# Redesigning a minibinder for ThiS

The target is the sulfur carrier protein ThiS from Rhodanobacteraceae.

Target sequence: MLITLNGDARECASGTSVSALLDAAGYAGKRVAVEVNLEIVPRSAHATHLLAEGDRVEIVHAIGGG

Starting binder: SSFRERLFRLIERMVKQRKYIAENMEAIAEIIADEYGLPEKVARKILGEMLAAVMANEASGFDRAHFKKAFNKMMEEIEKEAARRRAKKGGKKQ

The predicted pose of the binder on its target:
């Protein structure tokens, strides 16, 4: 299954959840907001929201800097 | 795109979705606090004031011009507070 993560193509298993994507992409335990196809997936739905072919995922997090 | 632009879109999406406002507001406030080195309470208060202004003005639909003004005012407050805290921190005196 092919999705876009922050503008880059990424292959993931069919039925991958938002939380599984976050873990695989190195965001486990980090404070983030997730948009799928221009809609926010609330934190409470990360574990149950399944990604689909062609989904456009944006992860928003602090870049630092201050 | 810059963090400011991403933050604008993220908050705009939250307002337009109208679902899960409290949960999404908390997540966004945490990200603001992390980015600007602010206490979460301060970030939440500033974001909450912006949202209150935006939602009170939207009787029947989304007003992007009003949203943009409120967002810019919010960003001014965030940046002013962050600068004040950096000056206090980096301004350690003899």

Every structure here, and every verdict on binding, is computed rather than measured.

## p.Phe3Tyr

Phe3, in the binder's first helix, rests against target Ile63. Is the tyrosine candidate a stronger binder? No, it is predicted to be far weaker, so the template, our best design so far, is unchanged. Tyr3 still meets Ile63, and binder Arg6 gains a hydrogen bond, leaving the loss unexplained.

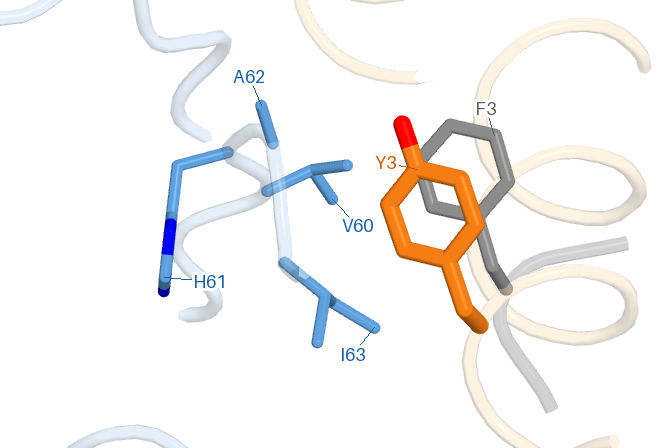
Binder p.Phe3Tyr, with the old side chain gray, the new one orange and target Val60 to Ile63 blue. In every panel, a dashed line is a polar contact in that particular model; only those that persist from model to model count as bonds in the text.

## p.Leu10Arg + p.Glu30Asp + p.Asp34Glu

Binder Leu10 nestles among target Ala33, Glu35, Ile40 and Val60, while Glu30 and Asp34 form salt bridges with target Arg43 and Arg31, respectively. Is this candidate a downgrade? Yes, a large predicted one, with no reliable binding pose. Charge in a mostly hydrophobic patch is a plausible cause, though not isolated.

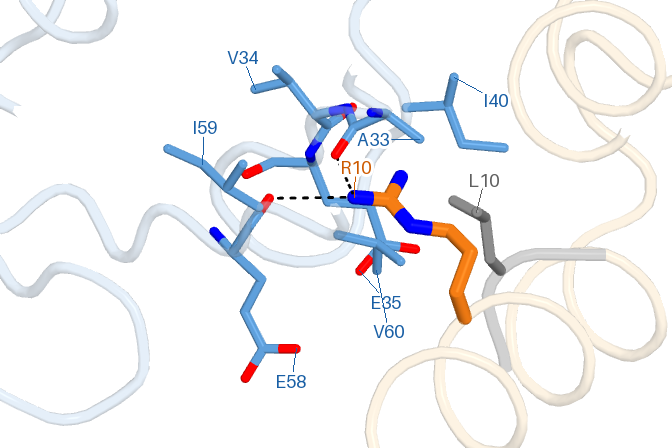
Binder p.Leu10Arg among target Ala33, Glu35, Ile40 and Val60.

## p.Arg9Asn + p.Glu30Asp + p.Gly61Glu

Binder Arg9 grazes target Glu35, Glu30 meets target Arg31 and Arg43, and binder Gly61 has no steady partner. Do these replacements weaken binding? Yes, predicted binding falls sharply. Without a trustworthy pose, the cause stays open.

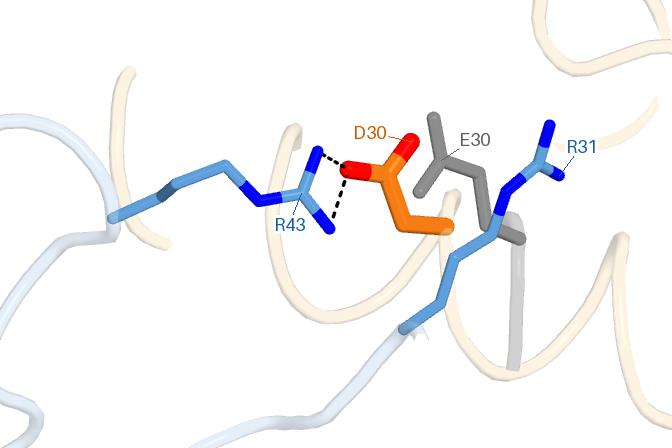
Binder p.Glu30Asp beside target Arg31 and Arg43.

## p.Ile31Glu

Ile31, in the binder's second helix, lies against target Val32, Ala33 and His61. How does glutamate rank here? Far below the template in predicted binding, with no dependable pose. Burying a charge in place of a hydrophobic side chain is probably costly.

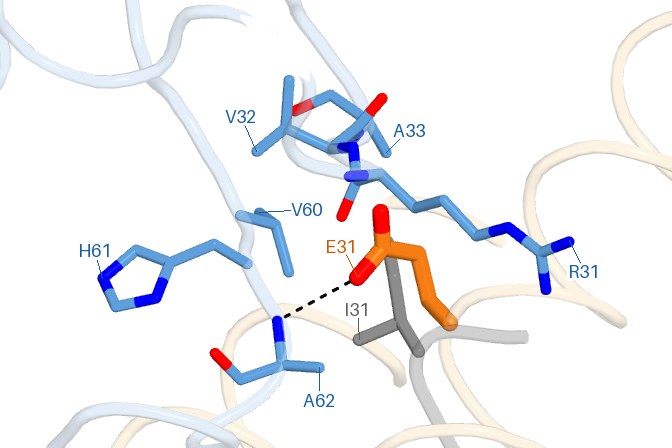
Binder p.Ile31Glu near target Val32, Ala33 and His61.

## p.Glu58Asp

Glu58, in the binder's third helix, makes no lasting target contact. Is aspartate predicted to bind more strongly? No, it appears comparable, and the template stays. Asp58 also lacks a partner, which likely explains the tie.

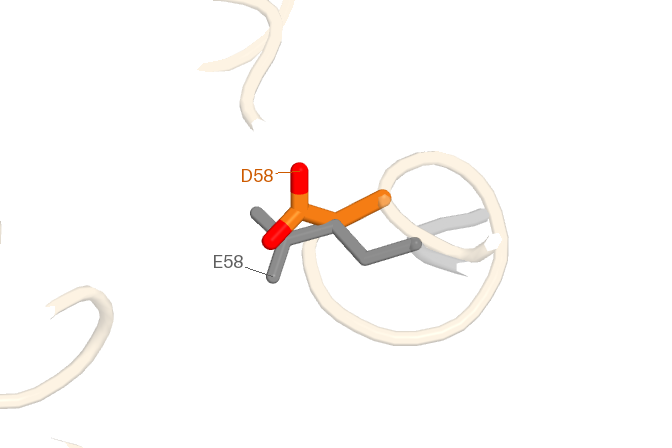
Binder p.Glu58Asp, with no target residue close enough to draw.

## p.Glu23Gly + p.Asp34Lys

Binder Glu23 hydrogen-bonds to target Ser44 and the backbone of Arg43 and Ser44, while Asp34 pairs with target Arg31. Is this candidate a stronger binder? No, it is modelled as much weaker, with an uncertain pose. Glycine cannot supply those side-chain bonds, and lysine may repel Arg31; either could matter.

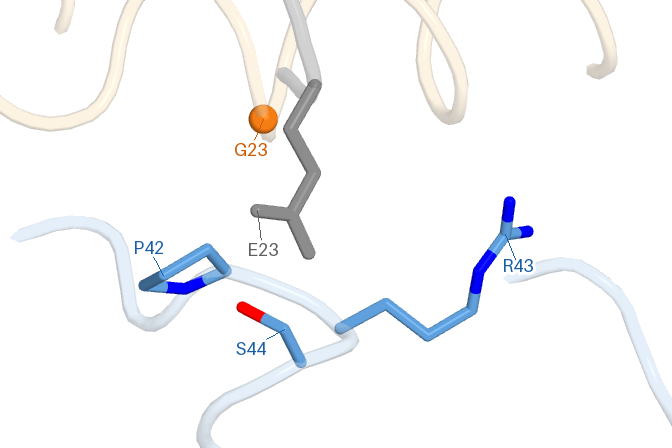
Binder p.Glu23Gly beside target Pro42, Arg43 and Ser44.

## p.Met14Leu + p.Tyr20Asn + p.Glu35Gln

Binder Met14 brushes target Ile40, and Tyr20 leans on target Pro42. Binder Glu35 touches target Ala62 and hydrogen-bonds to the backbone of Ile63 and Gly64. Should this count as a downgrade? No, it is a predicted upgrade and becomes the template.

Leu14 settles against Ile40, Asn20 keeps Pro42, and Gln35 keeps Ala62 and the Ile63 bond. Binder Gln17 trades packing against Ile40 for a bond to target Leu38's backbone. Leucine's closer fit may help, but no replacement can be credited alone.

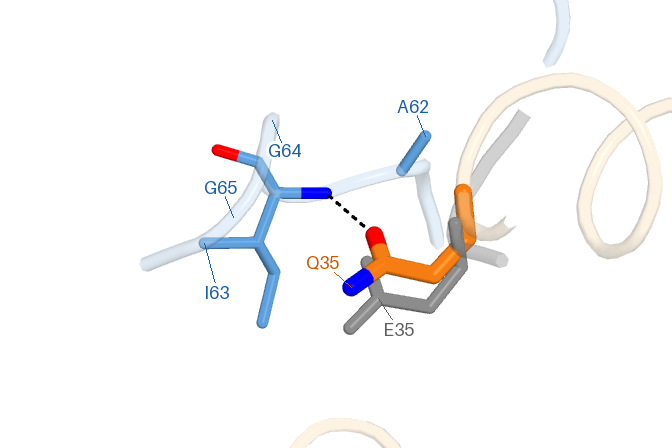
Binder p.Glu35Gln alongside target Ala62 to Gly65.

## p.Gln35Ser

Binder Gln35 contacts target Ala62 and the Ile63 backbone. Does serine weaken binding? No, predicted binding looks unaffected, and the template keeps glutamine. Ser35 preserves the backbone hydrogen bond and packs against Ile63, perhaps offsetting binder Ile31's lost contact with target His61.

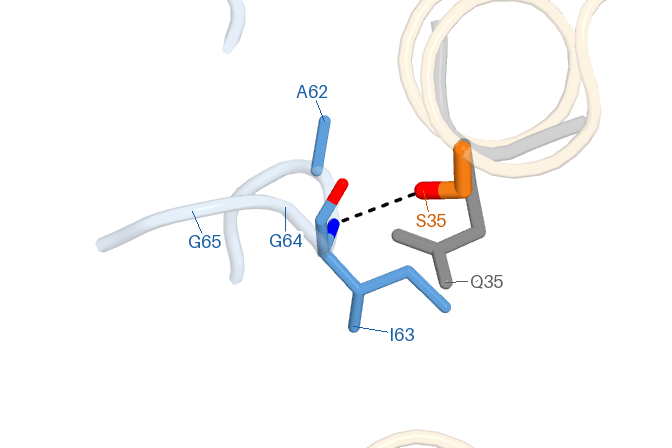
Binder p.Gln35Ser alongside target Ala62 to Gly65.

## p.Glu30Asp

Binder Glu30 lies against target Arg31 but forms a salt bridge only with Arg43. Where does aspartate rank? Above the template in predicted binding, so it is carried forward. Asp30 bridges both arginines, suggesting that the shorter side chain places its charge better. The earlier losses involving this replacement probably stem from its companions or the older template.

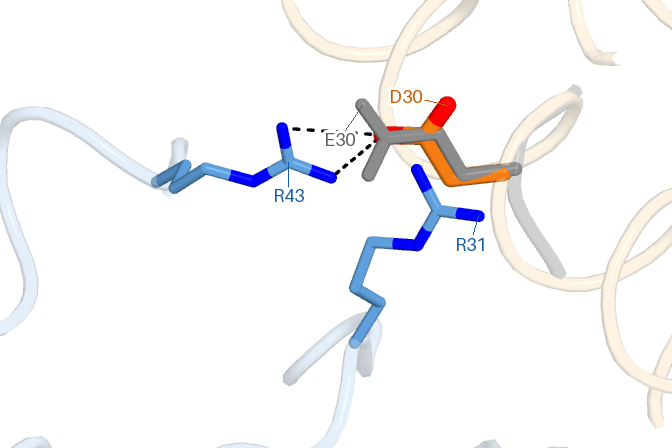
Binder p.Glu30Asp with target Arg31 and Arg43.

## p.Gln17Tyr + p.Gln35Ile

Binder Gln17 and Gln35 hydrogen-bond to the target backbone at Leu38 and Ile63, respectively. Is this candidate predicted to bind more strongly? No, it appears far weaker and cannot be placed reliably. Isoleucine's side chain cannot hydrogen-bond, and tyrosine may be too bulky, but their effects are inseparable here.

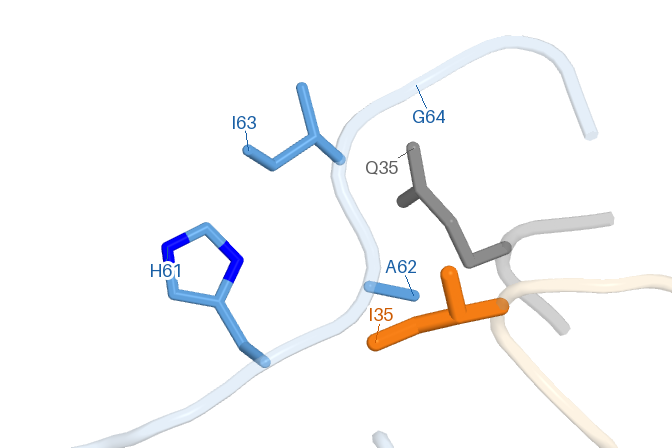
Binder p.Gln35Ile near target His61 to Gly64.

## p.Arg13Lys + p.Ala27Gln

Binder Arg13 pairs with target Glu35 and touches Leu38, while binder Ala27 just reaches target Val32 and Arg43. Is this a stronger binder? No, it is computed to be weaker. Lys13 keeps both partners, and Gln27 adds target Pro42 and a bond to Arg43's backbone, so the contacts do not explain the decline.

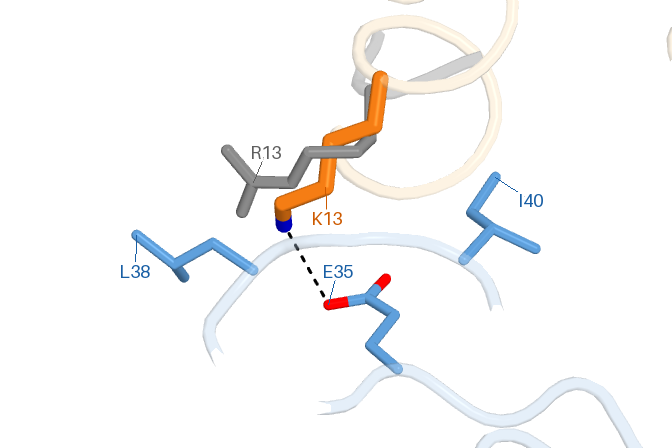
Binder p.Arg13Lys near target Glu35, Leu38 and Ile40.

## p.Arg9Asn + p.Asp34Glu

Binder Arg9 skims target Glu35, and Asp34 pairs with target Arg31. Is this candidate a step down? Yes, the prediction says so. Asn9 has no steady contact, and Glu34 touches target Arg31 and Ala62 without a salt bridge. Binder Asp30 and Glu40 also lose their bridges to Arg31, suggesting that the longer acid disturbs the whole cluster.

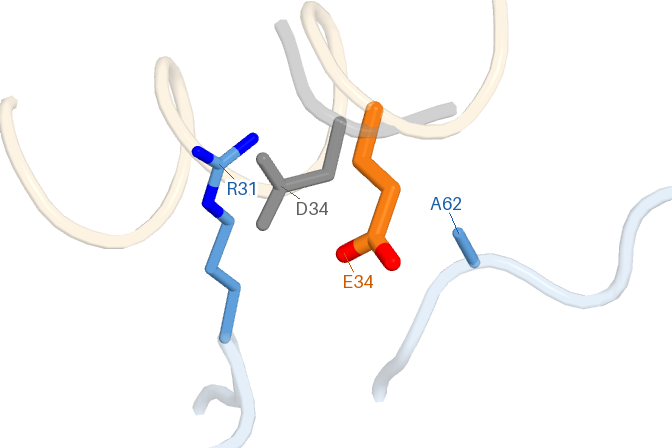
Binder p.Asp34Glu beside target Arg31 and Ala62.

## p.Arg6Leu + p.Gln35Asp

Binder Arg6 touches target Val60 and bonds to the Ile59 backbone; Gln35 bonds to target Ile63's backbone. Does this pair weaken binding? Yes, in the model it does. Asp35 bonds to the target backbone from Ile63 to Gly65, but Leu6 only grazes Ile63, and binder Phe3 loses target His61. Losses along the first helix may outweigh the added bonds.

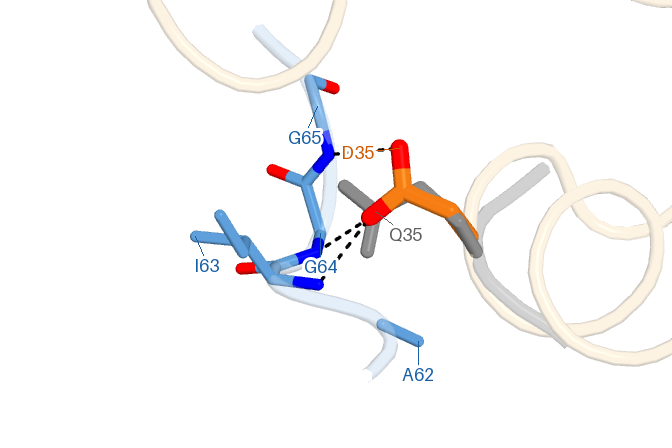
Binder p.Gln35Asp alongside target Ala62 to Gly65.

## p.Asp34Ala

Binder Asp34 offers its negative charge to target Arg31. How does alanine rank? Below the template in predicted binding. Ala34 still touches the arginine but cannot form a salt bridge, so the charge pairing seems to matter.

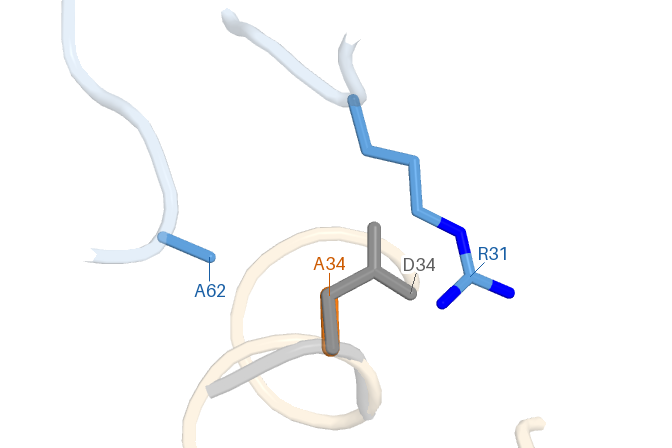
Binder p.Asp34Ala beside target Arg31 and Ala62.

## p.Glu23Tyr + p.Asp30Asn + p.Lys93Arg

Binder Glu23 hydrogen-bonds to target Arg43 and Ser44, Asp30 bridges target Arg31 and Arg43, and binder Lys93 has no stable contact. Is stronger binding predicted? No, it appears much weaker, and no convincing pose emerges. Removing two acids that face a positive surface is the likely problem.

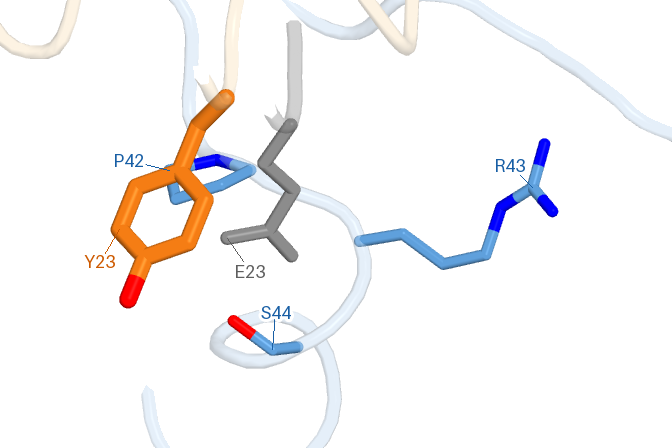
Binder p.Glu23Tyr beside target Pro42, Arg43 and Ser44.

## p.Ala27Thr

Binder Ala27 makes only glancing contact with target Val32 and Arg43. Does threonine make a stronger binder? No, it is expected to bind about as well, and the template stays. Thr27 meets target Ala33 and hydrogen-bonds to Arg43, with no evident net benefit.

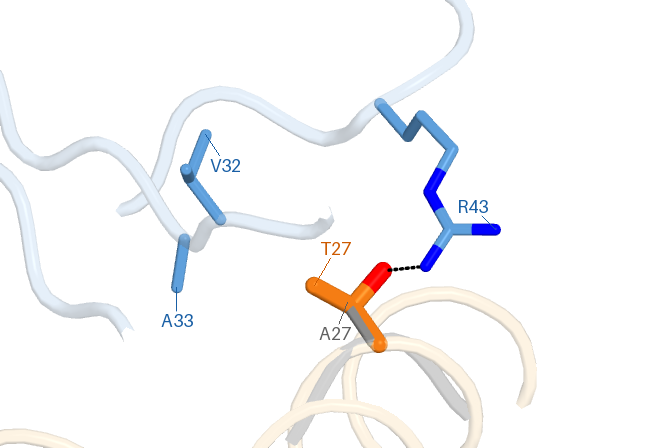
Binder p.Ala27Thr near target Val32, Ala33 and Arg43.

## p.Ala27Thr + p.Glu40Asp

Binder Ala27 scarcely reaches the target, while Glu40, in the third helix, packs against target Arg31 and forms a salt bridge with it. Is this combination a downgrade? No, it is a predicted upgrade and becomes the template. Thr27 meets target Ala33, and Asp40 retains the bridge. Since threonine alone is neutral, the shorter acid probably makes the difference, though it may need Thr27 alongside.

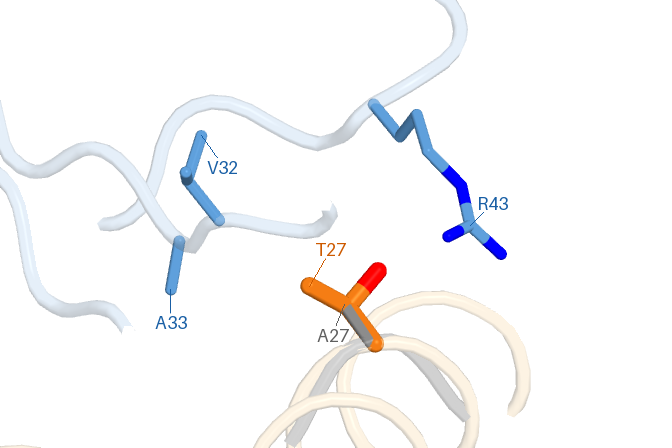
Binder p.Ala27Thr with target Val32, Ala33 and Arg43.

## p.Arg13Tyr + p.Asp30Gln + p.Gln35Trp

Binder Arg13 pairs with target Glu35, Asp30 with target Arg31 and Arg43, and Gln35 bonds to the target backbone at Ile63 and Gly64. Do these replacements weaken binding? Yes, the predicted drop is large.

Tyr13 shifts to target Glu39 and Ile40, Gln30 trades its salt bridges for a hydrogen bond to Arg43, and Trp35 merely touches target Ala62. Binder Phe3 and Gln17 also lose contacts. Binder Arg9 picks up target Glu35, apparently too little to compensate.

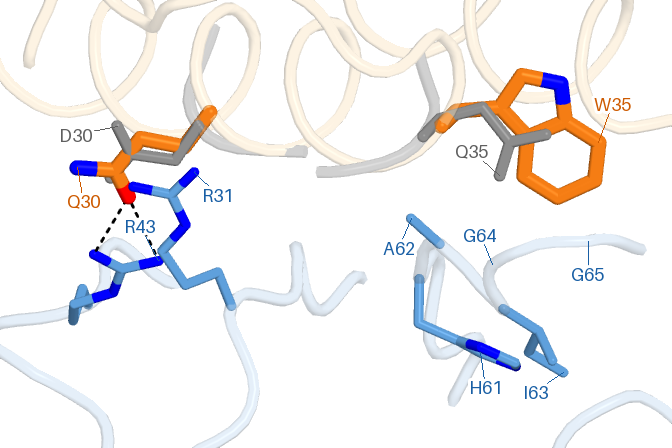
Binder p.Gln35Trp + p.Asp30Gln near target Arg31, Arg43 and His61 to Gly65.

## What ThiS wants from a binder

The best design carries p.Met14Leu + p.Tyr20Asn + p.Ala27Thr + p.Glu30Asp + p.Glu35Gln + p.Glu40Asp. Its interface is confidently modelled, and its predicted binding is far better than the start's.

Final binder: SSFRERLFRLIERLVKQRKNIAENMETIADIIADQYGLPDKVARKILGEMLAAVMANEASGFDRAHFKKAFNKMMEEIEKEAARRRAKKGGKKQ

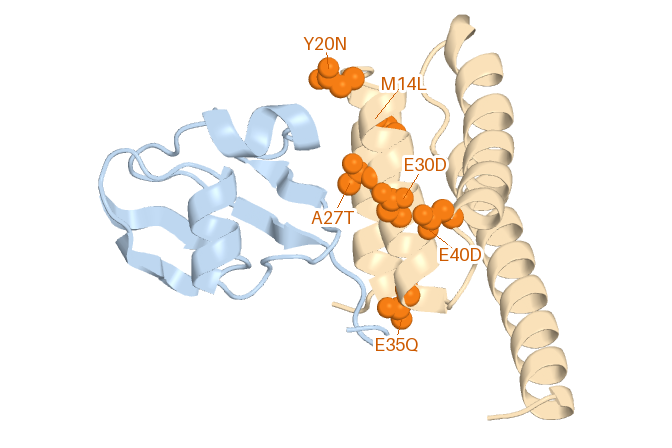
The final complex, with the target pale blue, the binder pale orange and changed side chains as orange spheres.

The predictions favor short acids facing target Arg31 and Arg43: aspartate at binder positions 30, 34 and 40. They also favor a hydrophobic centre, with binder Leu10 and Ile31 around target Ala33, and phenylalanine over tyrosine at position 3.

Around that centre, the preferred binder keeps Glu23 against target Arg43 and Ser44, Arg13 paired with target Glu35, and Gln17 bonded to the target backbone, although these positions change only in combinations. Binder position 35 accepts glutamine or serine, both neutral hydrogen-bonding partners for target Ile63's backbone.

The predictions disfavor charge in the hydrophobic centre, lengthening or neutralizing the aspartates, and combinations that put bulky, largely nonpolar side chains in place of polar contacts. Extra contacts alone do not guarantee stronger predicted binding.